# Review of a minibinder against Protocadherin Fat 4

The target was a cadherin domain of human Protocadherin Fat 4.

Target sequence: YPVQYFAHIKENEPGGSYITTVSATDPDLGTNGTVKYSISAGDRSRFQVNAQSGVISTRMALDREEKTAYQLQIVATDGGNLQSPNQAIVTITVLDTQDNPPVF

Starting binder sequence: SNYYKRVFELSPNLSDEEAIEIALKYGQPGDIVKFVRKSKEDAEKARAVLAKYSDRFEFIDIGPFEPIPDWWVLIYRMKPQ

Predicted structure:
Amino acid sequence: YPVQYFAHIKENEPGGSYITTVSATDPDLGTNGTVKYSISAGDRSRFQVNAQSGVISTRMALDREEKTAYQLQIVATDGGNLQSPNQAIVTITVLDTQDNPPVF
Amino acid sequence: SNYYKRVFELSPNLSDEEAIEIALKYGQPGDIVKFVRKSKEDAEKARAVLAKYSDRFEFIDIGPFEPIPDWWVLIYRMKPQ
């Protein structure tokens, strides 16, 4: 079943900045170490996923005036090359420094 | 396996208070909230801050963040208001 991930990152953070980590379980096999992650939909030029760990990070600094939010679909493939029927959906909100929630 | 799950993962680029405010503003009862920090010391400091919000956050776990060496993660569940 799909898992929804909600992440927030300040604009202008450098490429390689951490976004979130997705995790899938292979219900057909006990071979979690062979699960490989990939972005099946969304902006691959700005975001990347580590195929082994599921860590999602930026490829470049983001500009909130260009786009305020992104959505990625992440799929996992097991050692038998079967794609999970469920996808992870990752919503990434880009924060302005002035738009950050106030610190009290 | 038919469970629909929502996860907020608050990056170490946010201060503890910024991450908490985002979780309070957008989180729903039952949501899983993960606070990722770049050290054990930072995670322990964040846990102390989160203790002030125990009416809204149920502590689940603290431990090493397996995907990235030396990083730590706090896991909470959002409570109803």
């Amino acid at each position: 079943y799909p898992v929804q991930y909600f992440a927030h990152i300040k604009e202008n953070e450098p490429g390689g900045s951490y976004i979130t980590t997705v995790s899938a379980t292979d219900p057909d096999l006990g071979t979690n170490g062979t699960v490989k992650y990939s972005i099946s939909a969304g902006d691959r030029s700005r975001f990347q996923v580590n195929a082994q760990s599921g860590v999602i990070s930026t490829r470049m600094a983001l500009d909130r005036e260009e786009k305020t939010a992104y959505q990625l679909q992440i799929v996992a493939t097991d050692g038998g090359n079967l794609q999970s029927p469920n996808q992870a959906i990752v919503t990434i909100t880009v924060l302005d420094t002035q738009d950050n929630p106030p610190v009290f | 396996s038919n469970y629909y799950k929502r996860v907020f993962e608050l990056s170490p680029n946010l201060s503890d208070e910024e991450a908490i405010e985002i979780a309070l503003k957008y989180g729903q009862p039952g949501d899983i909230v993960k606070f990722v920090r770049k050290s054990k010391e930072d995670a322990e400091k964040a846990r102390a801050v989160l203790a002030k919000y125990s009416d809204r956050f149920e502590f689940i776990d603290i431990g090493p963040f397996e995907p990235i060496p030396d990083w730590w993660v706090l896991i909470y569940r959002m409570k109803p208001q």

All structures and binding effects described here were computed, and none was measured.

## E21R+K40R

The candidate carrying E21R+K40R was predicted to bind about as well as the starting binder. Neither E21 in the binder's first helix nor K40 in its second had made steady contact with the target. R21 only grazed target Q98 and R40 found no lasting partner, so the start remained the working design.

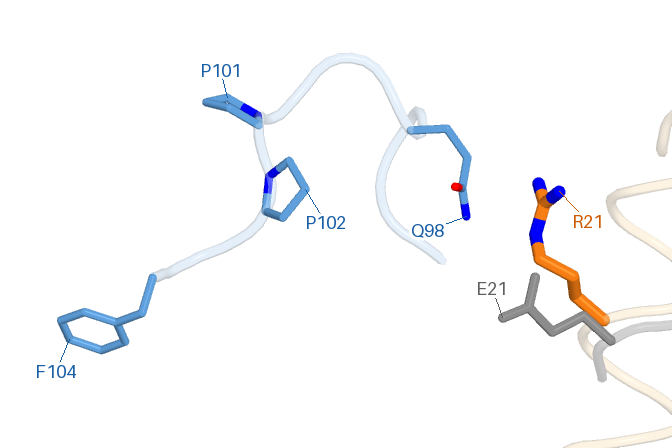
E21R is shown with the old side chain in gray, the new one in orange, and target Q98, P101, P102 and F104 in blue. Throughout, dashed lines are the polar contacts of just the one model drawn; the text goes by what most predictions agree on, which may be fewer bonds.

## S11A

S11A left predicted affinity essentially unchanged. This binder loop serine had brushed target H8 and Y18, whereas alanine rested against target Y18. The small nonpolar contact brought no evident benefit, and the mutation was not kept.

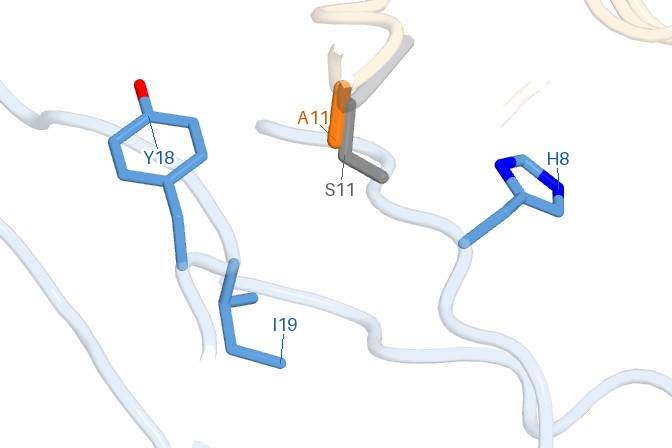
S11A is shown beside target H8, Y18 and I19.

## E9N+E21R

With E9N+E21R, predicted binding stayed about the same. In the binder's first strand, E9 had paired with the backbone of target F6 and hydrogen-bonded to target Y18 and T20. N9 preserved these bonds, suggesting that they needed no negative charge, but lost the bond to the backbone of target T21.

R21 lay against target P101 and V103 and hydrogen-bonded to the P101 backbone. Meanwhile, binder Y4 and L14 lost contact with target P2 and K10, respectively. The pair was not carried forward.

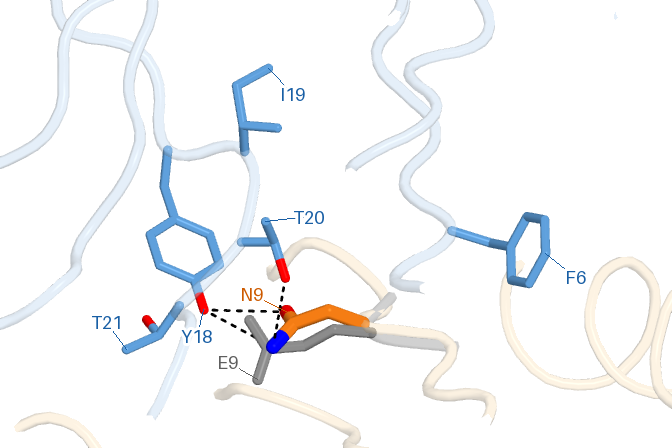
E9N is shown with target F6, Y18, I19, T20 and T21.

## Y3S

Y3S made no appreciable difference to predicted affinity. Tyrosine and serine alike only skimmed target Y1 from the binder's N-terminal loop, so the ring probably contributed little. Neighboring binder Y4 gained contact with target Y1, and the working design stayed as it was.

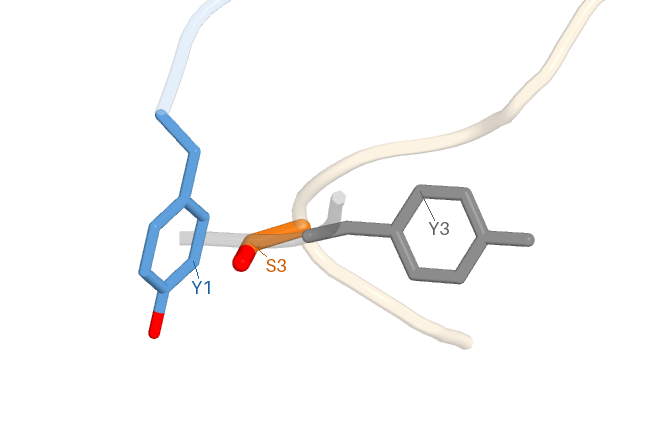
Y3S is shown next to target Y1.

## I22Y

The I22Y candidate was neither a better nor a poorer predicted binder. I22, in the binder's first helix, had leaned on target H8, while the larger tyrosine met target L95 instead. The new contact may simply have offset the lost one. Isoleucine was retained.

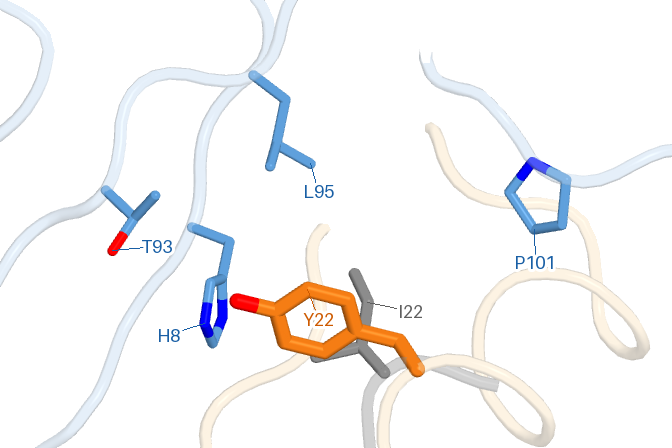
I22Y is shown among target H8, T93, L95 and P101.

## V7R+E9P

V7R+E9P was predicted to bind worse and was dropped. Binder V7 and E9 had joined the first strand to the target's strand through backbone hydrogen bonds with target Q4 and F6, and V7 had also rested on target Y5.

The candidate could not be placed reliably on the target, so its contacts were unknown. Proline lacks a backbone amide hydrogen and could have disrupted the strand pairing, but its effect could not be separated from that of arginine.

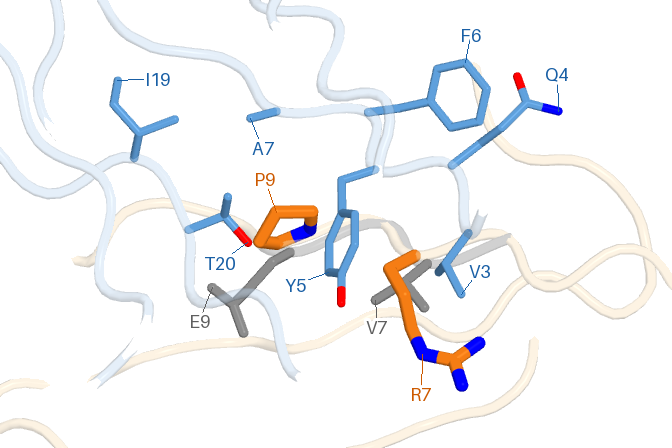
V7R+E9P is shown with target V3, Q4, Y5, F6, A7, I19 and T20.

## Y26E

Y26E was predicted to bind far more tightly, and this candidate became the working design. Y26, in the binder's first helix, had made only glancing contact with target H8. Glutamate both lay against that histidine and hydrogen-bonded to it.

A carboxylate is a good acceptor for a histidine ring NH, which plausibly explained the gain. It came even though binder Y4 lost contact with target P2, and binder V36 with target Y18.

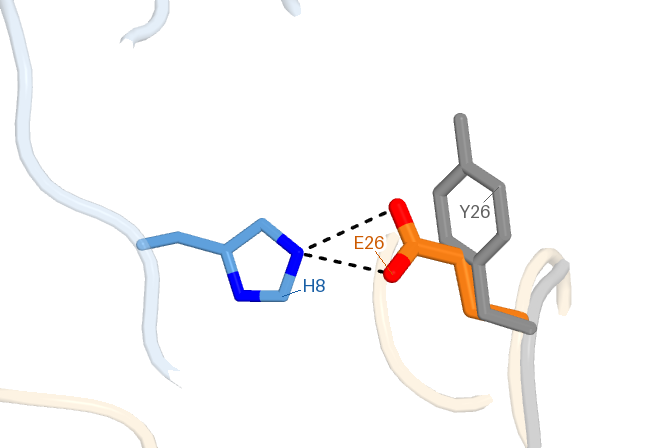
Y26E is shown beside target H8.

## E21R

Predicted affinity held steady when E21R was added alone to the working design. Neither glutamate nor arginine engaged the target consistently from this helix position, although binder Y4 gained contact with target Q4. The mutation was set aside.

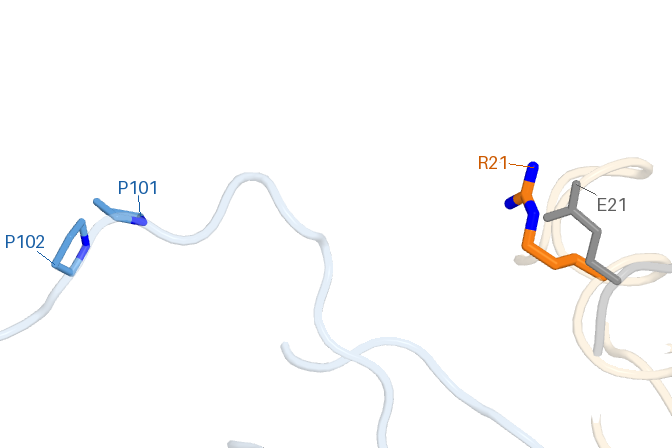
E21R is shown with target P101 and P102.

## Y3V+F8L

Y3V+F8L gave a poorer predicted binder and was not kept. In the binder's first strand, F8 had spanned target F6 and H8, whereas leucine held only F6. Valine at binder position 3 grazed target Y1 just as tyrosine had, and binder P67 lost contact with target T21. Removing the F8 ring seemed the likelier cause, but neither mutation was tested alone.

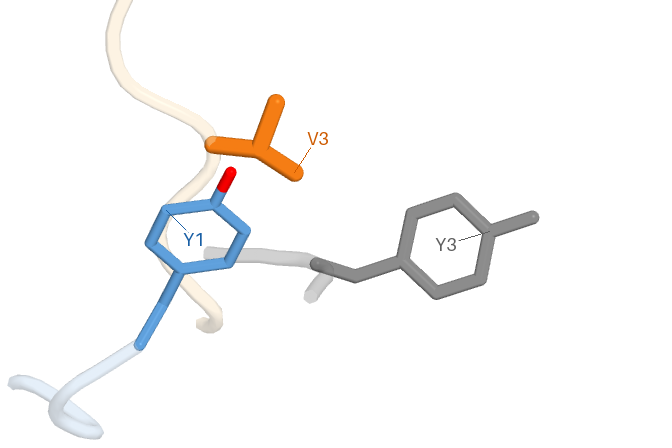
Y3V is shown near target Y1, with the old binder laid onto the new pose.

## V7Y

Predicted affinity fell with V7Y, so valine stayed. Tyrosine preserved the strand's backbone bonds to target Q4 and F6 and its contact with target Y5, and it also reached target V3 and P27. Elsewhere, binder V36 regained target Y18 while binder P67 lost target T21.

These contacts did not readily explain the decline. The bulky ring may have fitted this site less comfortably despite touching more of it.

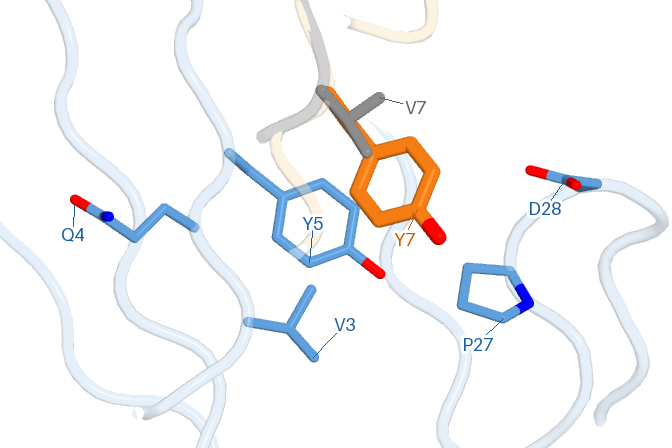
V7Y is shown among target V3, Q4, Y5, P27 and D28.

## E26L

E26L was predicted to destabilize the complex, and glutamate was retained. Leucine could not form the side-chain hydrogen bond to target H8 and scarcely reached that residue. Binder V36 again gained contact with target Y18, and binder P67 lost target T21.

Both leucine and tyrosine had now fared worse than glutamate at this helix position, supporting the inference that a well-placed acceptor for target H8 mattered more than hydrophobic bulk.

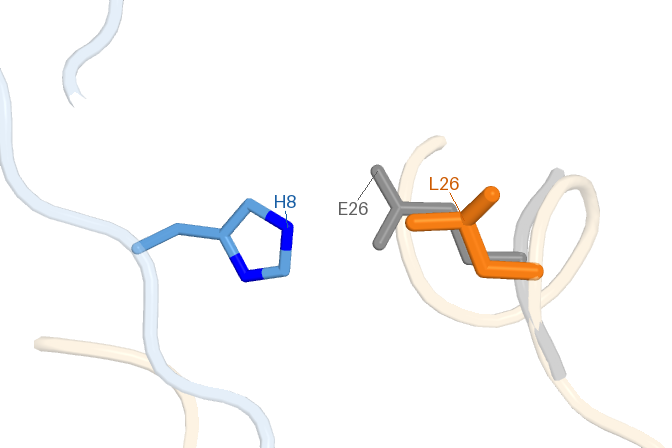
E26L is shown beside target H8.

## F8N

The F8N candidate was predicted to bind more weakly and was discarded. Where the binder's phenylalanine had lain against target F6 and H8, the small, polar asparagine only brushed them. Binder E18 picked up target P101, while binder P67 lost target T21. This single mutation suggested that asparagine was a poor substitute for a nonpolar side chain beside those target rings.

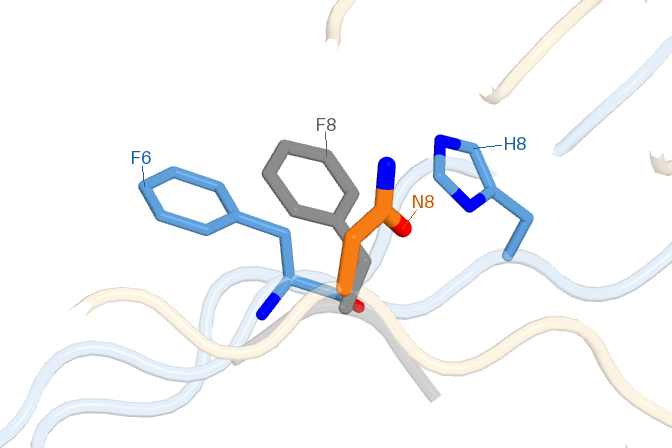
F8N is shown with target F6 and H8.

## Y4S+V7K

Y4S+V7K lowered predicted affinity and was not adopted. Binder loop residue Y4 had rested on target Y1, but serine only skimmed target Y1, P2 and Q4. K7 kept the strand pairing and the contact with target Y5, reached target V3, and formed a salt bridge with target D26.

Binder F8, however, lost target H8, and binder P67 lost target V55. The salt bridge apparently did not make up for the losses, though neither mutation could be blamed individually.

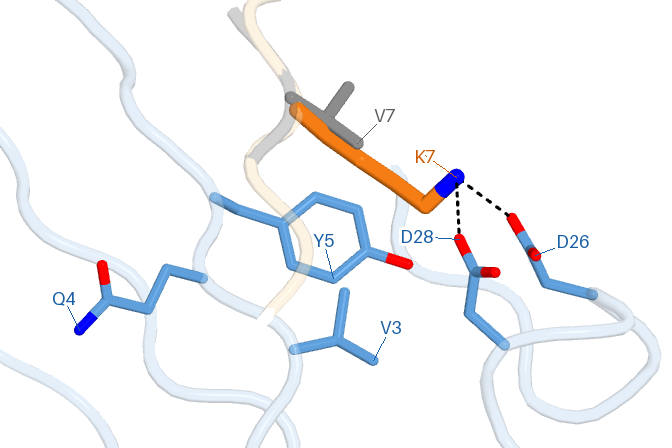
V7K is shown among target V3, Q4, Y5, D26 and D28.

## V7I+E21R

V7I+E21R was predicted to bind much like the working design, which was retained. I7 kept the backbone bonds and the contact with target Y5 while adding target V3, and R21 had no steady partner. Isoleucine, like valine, is a beta-branched hydrophobic residue suited to strands, which may explain why it was tolerated.

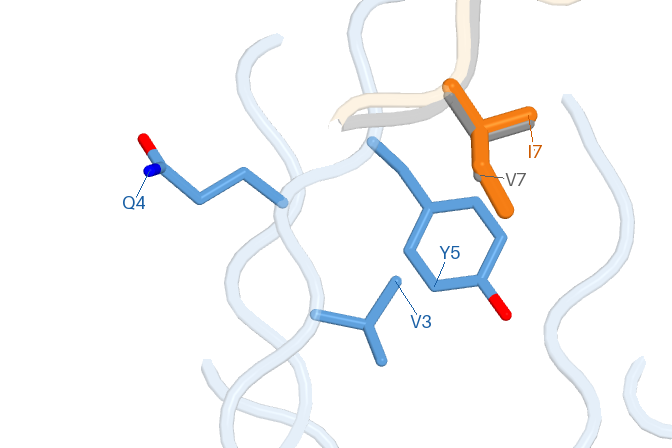
V7I is shown with target V3, Q4 and Y5.

## N2T+F8I

N2T+F8I left predicted binding about level and was not carried forward. Binder T2 grazed target Y1 from a loop position that had made no steady contact. I8 touched target F6 and H8 only lightly compared with phenylalanine. Binder E9 gained target A7 but lost its bond to the target T21 backbone, and binder P67 and I68 lost target T21 and Y18, respectively.

The contacts did not explain why these losses were tolerated. At least alongside N2T, binder position 8 did not require an aromatic ring.

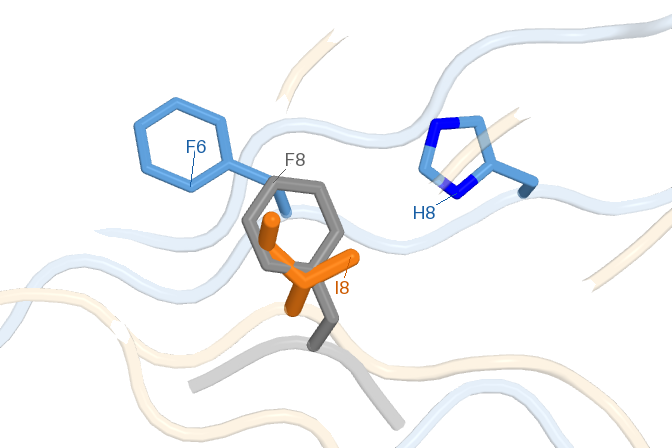
F8I is shown beside target F6 and H8.

## E9N+F65H

E9N+F65H was predicted to bind better and became the working design. Binder loop residue F65 had offered target Y18 a nonpolar contact, whereas histidine hydrogen-bonded to target Y18 and T21 and sat against T21. N9 kept its bonds to target F6, Y18 and T20, but no longer pressed against Y18 or bonded to the T21 backbone. Binder V36 regained target Y18, and binder P67 lost target T21 and V55.

Histidine's ring nitrogens plausibly suited this hydroxyl-rich patch. E9N had been neutral alongside E21R, but F65H was never tried alone, so the gain belonged to the pair.

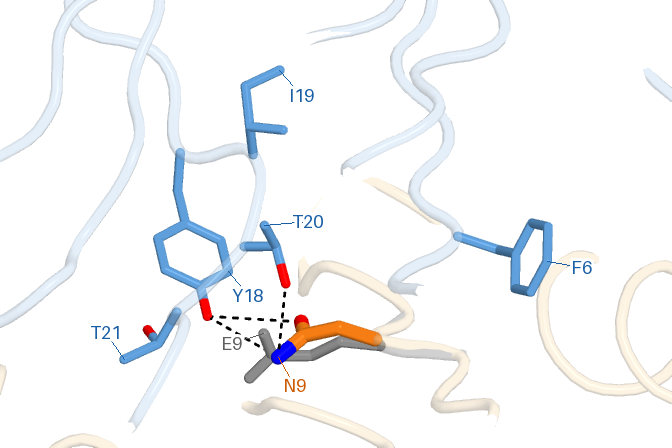
E9N is shown among target F6, Y18, I19, T20 and T21.

## F8V+W71K

Predicted affinity fell sharply with F8V+W71K, and the working design stood. Valine only grazed target F6 and H8, which binder F8 had covered. Binder loop residue W71 had lain against target Y18, while lysine made no steady contact, and binder S11 also lost Y18.

New contacts from binder N13 to target E13 and from binder L14 to target K10 did not compensate. Weakening both aromatic patches at once probably caused the large drop, although each mutation's share was unresolved.

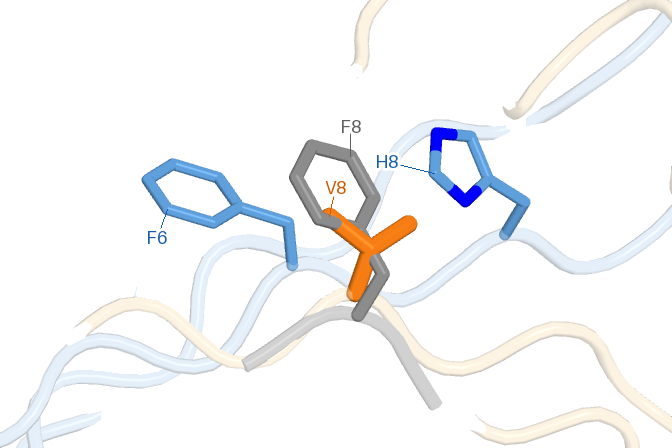
F8V is shown with target F6 and H8.

## The final design: E9N+Y26E+F65H

The best design overall carried E9N+Y26E+F65H. It was predicted to bind far better than the start, and its interface was modelled with confidence.

Final binder sequence: SNYYKRVFNLSPNLSDEEAIEIALKEGQPGDIVKFVRKSKEDAEKARAVLAKYSDRFEFIDIGPHEPIPDWWVLIYRMKPQ

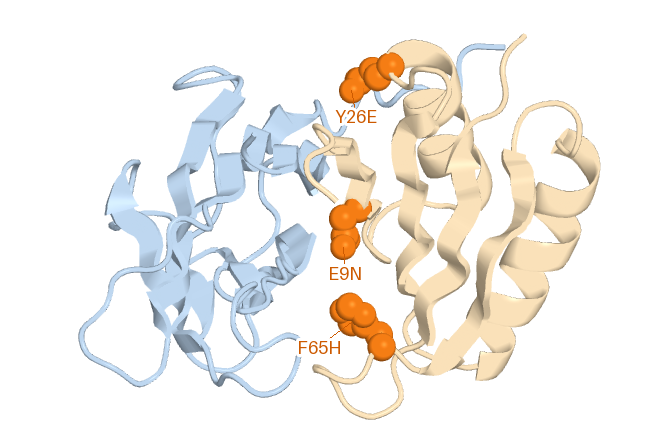
The whole final complex is shown with the target in pale blue, the binder in pale orange, and side chains that differ from the start as orange spheres.

## What the predictions favored

The favored binder paired its first strand with target Q4 and F6 through the backbones of K5, V7 and N9. Binder position 7 suited a compact, beta-branched hydrophobic residue against target Y5. At position 8, phenylalanine gave the fullest contact with target F6 and H8, although isoleucine was tolerated alongside N2T.

The clearest preference was for glutamate at binder position 26, hydrogen-bonded to target H8. Asparagine at 9 together with histidine at 65 was also favored, supplying polar partners for target Y18, T20 and T21. Binder S11, P12, V36, I68 and W71 surrounded target Y18, and binder E18 formed a salt bridge with target K10, though most of these positions were never varied.

Mutations at binder positions 2, 3, 11, 21, 22 and 40 brought no predicted gain. The predictions argued against tyrosine at 7, asparagine at 8, and leucine or tyrosine at 26. With less certainty, because the mutations came in pairs, they also argued against long, positively charged residues at 7, proline in the pairing strand, leucine or valine at 8, and removing the rings of binder Y4 or W71.